The target is the IIA component of the cellobiose-specific phosphotransferase system (PTS) from Malacoplasma iowae.

Target sequence: MSFTYEKLAEVAFQIITFTGEAKSFAMLAIYAAKDKKFEEAKENIKKANENINKASEQHFDLIQKEASGETINVPLILMHAEDQLLSTQTLILMAEEMIDLHKKLAEK

Starting minibinder, 78 residues: DPDRRLNPRERRILADLERLFPIFRRVMERRYGEGALSDDEILDRFMPVLRDFYGSLSHPQAQRLKRALRDWVRRQAQ

In silico complex, binder last:
Amino acid sequence: MSFTYEKLAEVAFQIITFTGEAKSFAMLAIYAAKDKKFEEAKENIKKANENINKASEQHFDLIQKEASGETINVPLILMHAEDQLLSTQTLILMAEEMIDLHKKLAEK
Amino acid sequence: DPDRRLNPRERRILADLERLFPIFRRVMERRYGEGALSDDEILDRFMPVLRDFYGSLSHPQAQRLKRALRDWVRRQAQ
Repeated sequence: MSFTYEKLAEVAFQIITFTGEAKSFAMLAIYAAKDKKFEEAKENIKKANENINKASEQHFDLIQKEASGETINVPLILMHAEDQLLSTQTLILMAEEMIDLHKKLAEK
Repeated sequence: DPDRRLNPRERRILADLERLFPIFRRVMERRYGEGALSDDEILDRFMPVLRDFYGSLSHPQAQRLKRALRDWVRRQAQ
């Protein structure tokens, strides 16, 4: 069985909403670090990663279906969702570096 | 009113939004529970997603599309 456009769009929206929340938590972590609230920054990074994990779970069924030999015709909204997931993972990595930088600045 | 009419490109986008919105509503209802969000609240979350997806919608274009989609959604709910 192949996925319908509607099912793939549903997966895309699940990814987009979880990554949107992850992106927000990553930005809140940076703002907290700027205010020297480093435990709050750490907690926000944790929440960002939890949302990324939920976004990644939405892919599992698609990966299993493709691995079983089914062809998946990827709609552009799902491609957009993948771009958002990757961009947000990069943002989280950069947020962690910004937190470390602010910690070092605060030691001076 | 020319300021409220959709041009041909915006009409094609609206058709896509009409197809996508019920899917987005189902995702929101599954995540938050049926009835937890009004259609207007779901629409408010939907439009930023679609603005990102289309990439080049100006603020006035997004507002015209939102109004048109809201009207469509209300007609479906009667």

The site is helical. Target F13 lies at its center, with Y5, E6, A9 and E10 to one side and Q14, I16, T17, F18 and E21 to the other. The binder's first helix runs along this stretch, while its second also reaches a patch formed by target L76, I77 and H80. Every structure and binding effect described here is computed, not measured. Each trial mutates the working design, meaning the best one so far.

## Trial 1: F46L and F53P

With F46L and F53P, the predicted association deteriorates sharply. In the binder's second helix, F46 rests on target F13, and F53 covers target L76, I77 and H80. The variant cannot be placed reliably. Proline removes an aromatic ring and a backbone hydrogen bond donor, so it may disrupt the helix, though F46L could contribute too.

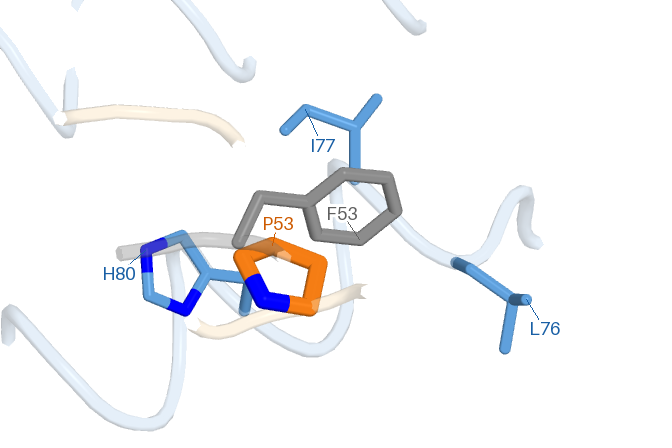
Binder F53P beside target L76, I77 and H80, with the old side chain gray, the new one orange and target residues blue. These views use one predicted model apiece and draw its polar contacts as dashes; a bond that most other predictions lack is treated as absent in the text.

## Trial 2: Y32H and D52I

The computed effect of Y32H and D52I on binding is detrimental. Binder Y32 hydrogen-bonds to target E21, whereas the shorter histidine finds no lasting partner. Binder D52 only grazes target H80; isoleucine packs against H80 and Q84, while neighboring binder F53 trades target L76 for F13 and I16. The added packing apparently fails to repay the losses.

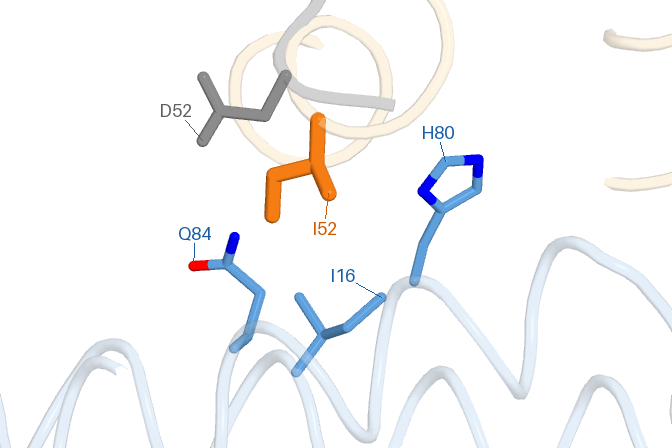
Binder D52I near target I16, H80 and Q84.

## Trial 3: L20A and F53L

If L20A and F53L are introduced, binding is expected to weaken. Alanine at binder position 20 keeps target F13 but loses Y5, and leucine at 53 keeps target L76 and I77 but loses H80. Both smaller side chains plausibly leave surface uncovered, although contacts also rearrange elsewhere.

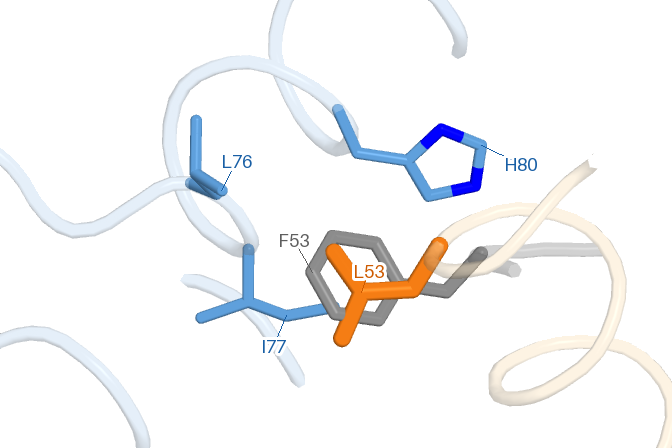
Binder F53L against target L76, I77 and H80.

## Trial 4: R31K and F53I

Modelled binding by the R31K, F53I variant trails that of the working design. Lysine preserves the arginine's salt bridge to target E21 and touches T17, but gives up the hydrogen bond to T17 and the packing on F18. Isoleucine at binder position 53 no longer reaches target L76. Either mutation could account for the decline.

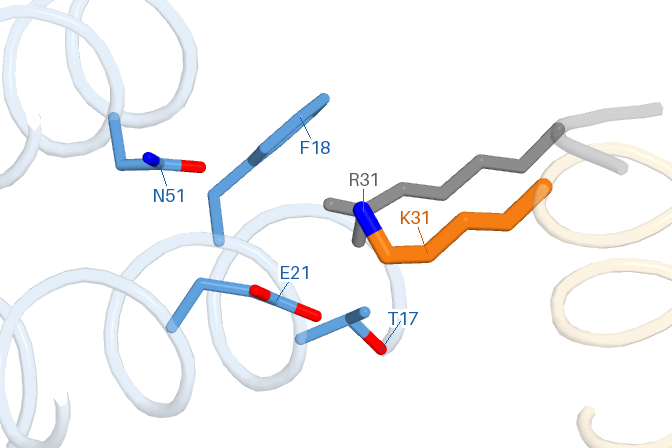
Binder R31K among target T17, F18, E21 and N51.

## Trial 5: Y32L and F53I

With Y32L and F53I, the modelled association worsens. Leucine has no hydroxyl to replace the hydrogen bond from binder Y32 to target E21, and isoleucine again misses target L76. Binder M28 also comes away from target T17. Polar and nonpolar contacts go together here, so their costs cannot be separated.

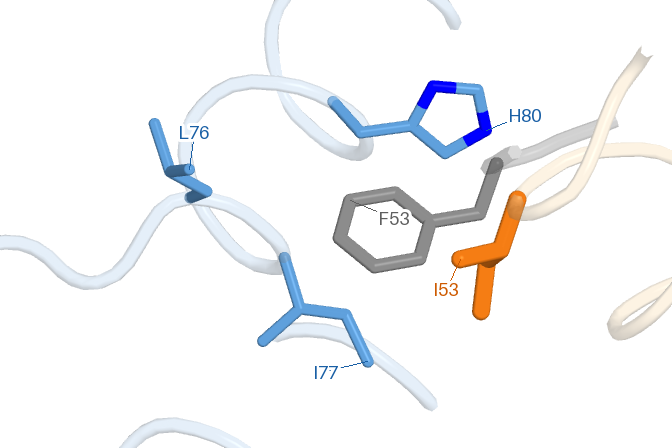
Binder F53I beside target L76, I77 and H80.

## Trial 6: R19A and F53W

The predicted effect of R19A and F53W is unfavorable. Alanine removes the long first-helix side chain that lay against target Y5. Tryptophan covers the same target residues as binder F53, so its larger ring gains no new partner. Farther off, the hydrogen bond between binder Y32 and target E21 disappears, which may add to the cost.

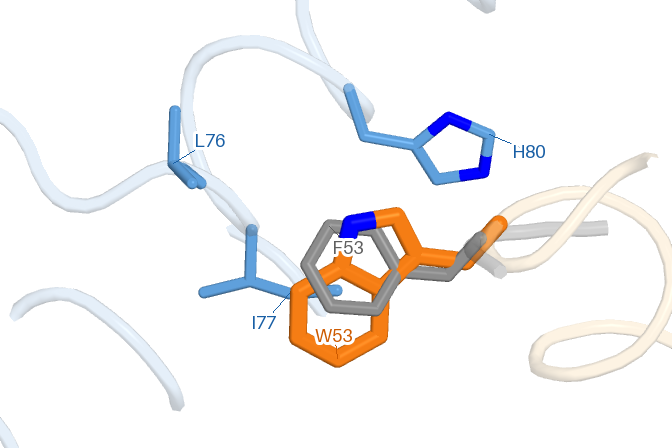
Binder F53W against target L76, I77 and H80.

## Trial 7: R31V and L43V

If R31V and L43V are introduced, predicted binding stays about the same, and neither is kept. Valine at binder position 31 gives up arginine's polar bonds to target T17 and E21 but packs on T17 and F18. Target T17 also gains binder Y32 and loses binder F24. Binder position 43 stays off the interface. Nonpolar packing may be standing in for the lost bonds.

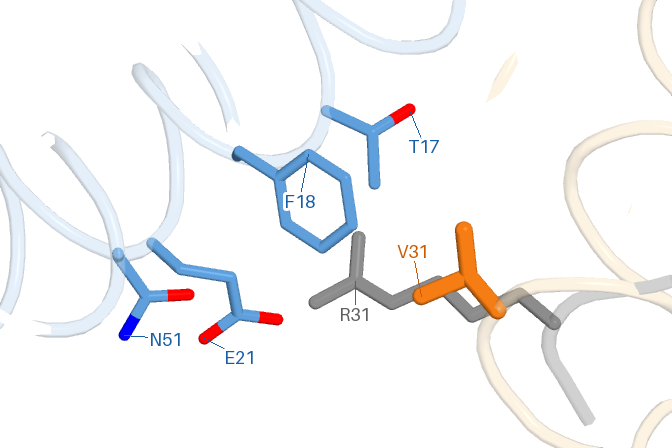
Binder R31V among target T17, F18, E21 and N51.

## Trial 8: F24T and R26T

Predicted binding by the F24T, R26T variant falls far behind that of the working design. Binder F24 normally lies on target F13 and T17, and binder R26 pairs with target E10. No dependable complex emerges for the variant. Threonine offers neither the ring nor the charge, and its branching near the backbone may also destabilize the first helix.

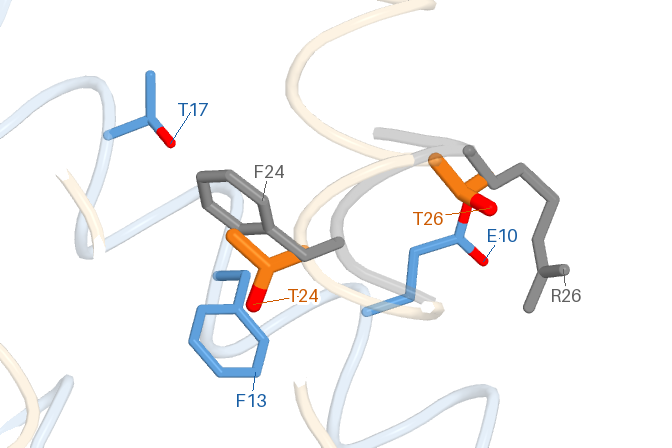
Binder F24T and R26T with target E10, F13 and T17.

## Trial 9: R19T, F24L and F53W

With R19T, F24L and F53W, the computed association deteriorates severely. The original side chains meet target Y5, the F13 and T17 surface, and the patch around I77, respectively. The variant's placement is too uncertain to read new contacts. Both variants lacking binder F24 behave this way, suggesting that its ring matters, but neither changes it alone.

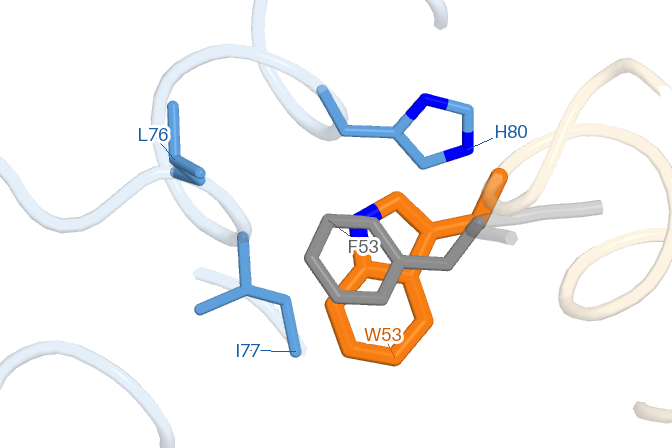
Binder F53W with target L76, I77 and H80.

## Trial 10: R30K, P60G and D71L

The predicted effect of R30K, P60G and D71L is favorable, and all three enter the working design. Lysine at binder position 30 makes the same salt bridge to target E10 as arginine. Positions 60 and 71, in the binder's third helix, have no persistent target contact before or after. The contacts do not explain the gain.

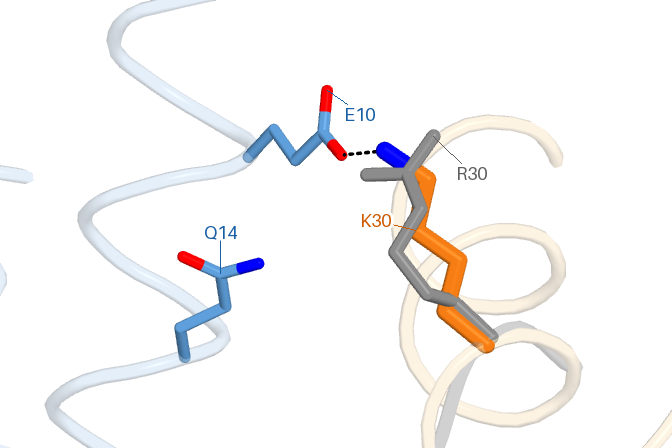
Binder R30K near target E10 and Q14.

## Trial 11: L20Y and F53Y

If L20Y and F53Y are introduced, binding is expected to remain much the same, so the working design stands. Tyrosine at binder position 20 retains leucine's packing on target Y5 and F13, adds A9 and I77, and hydrogen-bonds to Y5. Binder Y53 keeps the phenylalanine's partners. Binder F46, however, leaves target F13, perhaps offsetting the additions.

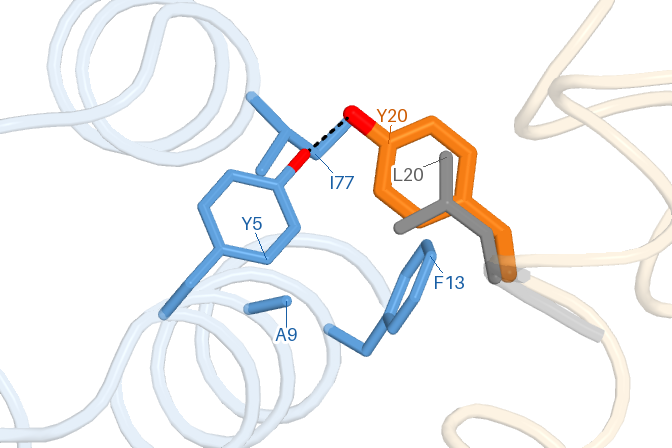
Binder L20Y among target Y5, A9, F13 and I77.

## Trial 12: R26K and F53L

Computed binding by the R26K, F53L variant falls short of the working design's. Lysine keeps the salt bridge to target E10 and also packs against it, while leucine at binder position 53 loses target L76. Reduced coverage of that hydrophobic patch seems the likelier cause, though the lysine cannot be excluded.

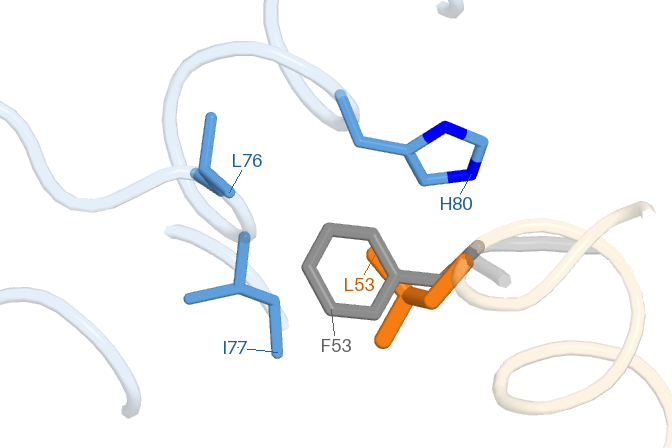
Binder F53L beside target L76, I77 and H80.

## Trial 13: M28Q and R31V

With M28Q and R31V, the predicted association improves, and both mutations are carried forward. Where binder M28 simply touched target T17, the glutamine amide hydrogen-bonds to it. Binder V31 drops arginine's hydrogen bond to T17 and packs on target T17 and F18. Binder Y32 settles against target T17 and E21, while binder V49 loses target F13.

Threonine has both a hydroxyl and a methyl group, and this pair may serve both well. R31V was neutral in trial 7, which hints at a role for glutamine, but the other mutations differed there.

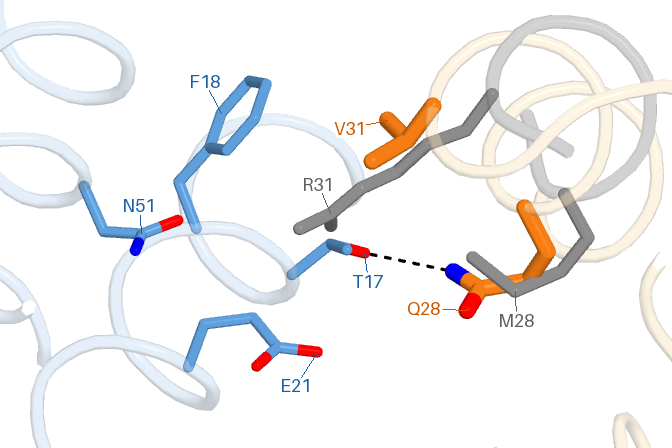
Binder R31V and M28Q with target T17, F18, E21 and N51.

## Trial 14: I23Q and D52E

The modelled effect of I23Q and D52E is strongly detrimental. Binder I23 nestles among target E6, A9, E10 and F13, whereas glutamine keeps only E6 and F13. Glutamate at binder position 52 merely brushes target H80 and Q84, much as aspartate brushed H80. I suspect the main cost is putting a polar amide where a compact hydrocarbon filled the space over the target's small A9.

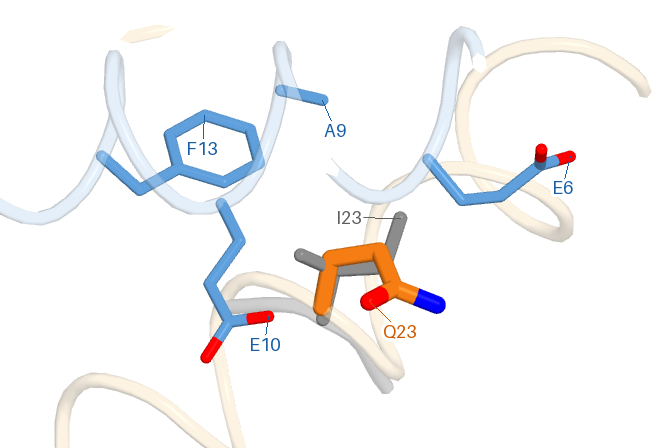
Binder I23Q among target E6, A9, E10 and F13.

## Trial 15: L20V, V27Y and F46W

If L20V, V27Y and F46W are introduced, binding is predicted to weaken greatly. These binder positions surround target F13, with V27 also fitting against target E10 and Q14. The variant has no trustworthy bound arrangement. Crowding by tyrosine or tryptophan is a reasonable guess, since closely packed helices leave little room for extra bulk.

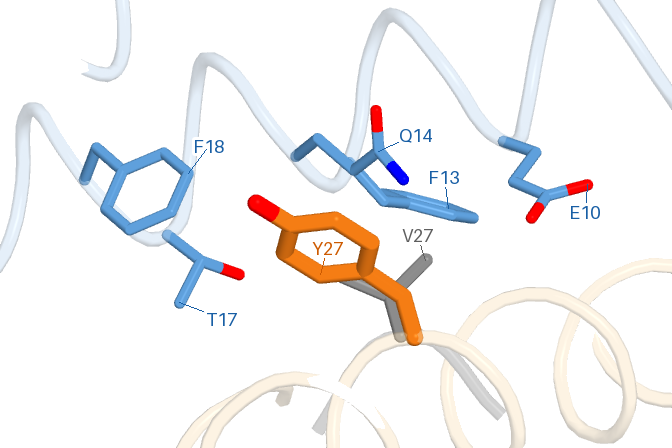
Binder V27Y, laid onto the earlier design's pose, with target E10, F13, Q14, T17 and F18.

## Trial 16: L20V and R26I

Predicted binding by the L20V, R26I variant trails that of the working design. Valine at binder position 20 still touches target Y5 and F13, but isoleucine at 26 loses the salt bridge to target E10 and finds nothing in its place. The missing charge pair is the visible explanation, although the shorter valine may also fit less snugly.

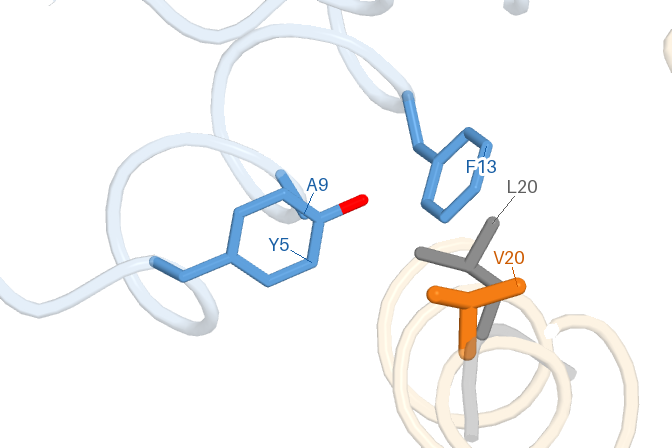
Binder L20V near target Y5, A9 and F13.

## Trial 17: R19E, Q28M and F53Y

With R19E, Q28M and F53Y, the computed association weakens. In the working design, binder R19 lies on target Y5 and forms a salt bridge with E6; glutamate does neither and may be repelled by E6. Restoring binder M28 trades the hydrogen bond to target T17 for packing, and binder Y32 stops packing on target E21. Binder Y53 retains the phenylalanine's contacts, so suspicion falls mainly on the other two mutations.

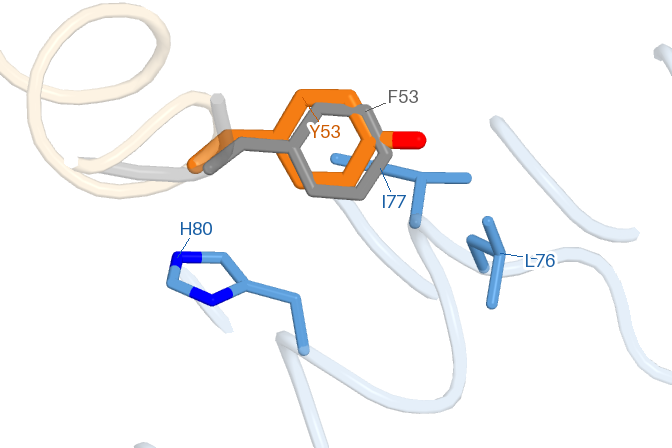
Binder F53Y against target L76, I77 and H80.

## Trial 18: P48V and L50M

The predicted effect of P48V and L50M is favorable, and both are kept. Neither original residue in the binder's second helix makes lasting contact with the target. The longer, more flexible methionine now reaches target F13, and binder D52 gains a hydrogen bond to target H80. Binder V48 remains off the interface, but replacing proline may make the helix more regular. Either mutation, or both, could be responsible.

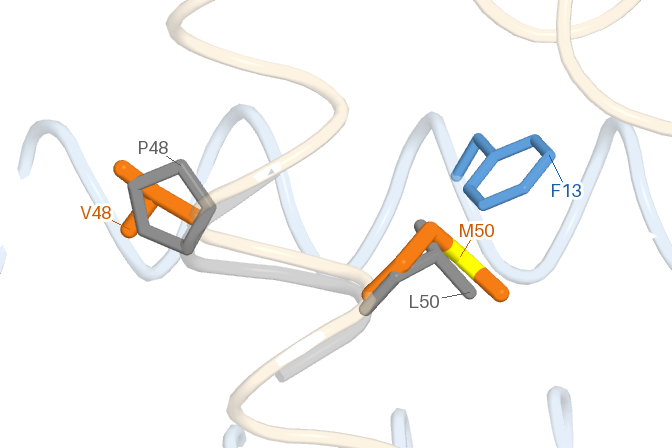
Binder L50M and P48V with target F13.

## The resulting design

The best design is that of trial 18, which carries M28Q, R30K, R31V, P48V, L50M, P60G and D71L. It is predicted to bind far better than the starting design, and its interface is modelled with confidence.

Final sequence: DPDRRLNPRERRILADLERLFPIFRRVQEKVYGEGALSDDEILDRFMVVMRDFYGSLSHGQAQRLKRALRLWVRRQAQ

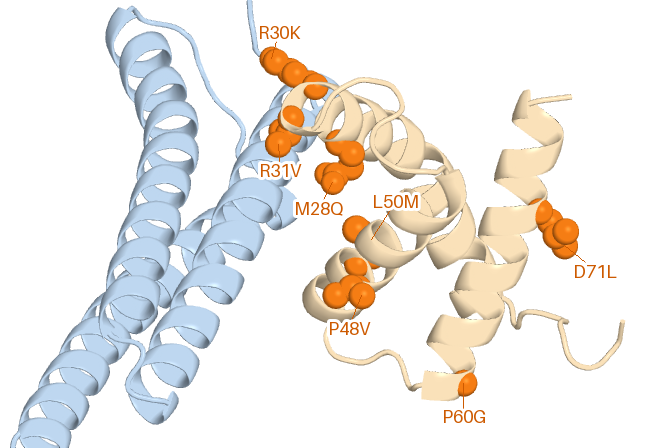
The whole final complex, with the target pale blue, the binder pale orange and side chains that differ from the start as orange spheres.

## What this target wants

The predictions favor a hydrophobic core around target F13, supplied by binder L20, I23, F24, V27 and M50, with binder V49 on target I16. Because mutations always came in groups, preferences at single positions are inferences. Compact nonpolar side chains appear to suit binder positions 23 and 27, and phenylalanine suits 24 and 53, the latter spanning target L76, I77 and H80. Tyrosines at binder positions 20 and 53 are tolerated together.

Around that core, the predictions favor a hydrogen-bonding residue at binder position 28 combined with a small hydrophobe at 31, both facing target T17. Binder Y32 bonds to target E21, and binder D52 ends up bonding to target H80 and Q84. Long, positive side chains seem preferable at binder positions 19 and 26, near target E6 and E10, although those salt bridges do not persist in the final model.

The changes to avoid, on these predictions, are proline or an aliphatic residue at binder position 53, a polar residue at 23, loss of the ring at 24 or the tyrosine at 32, and added bulk at 27 and 46 together.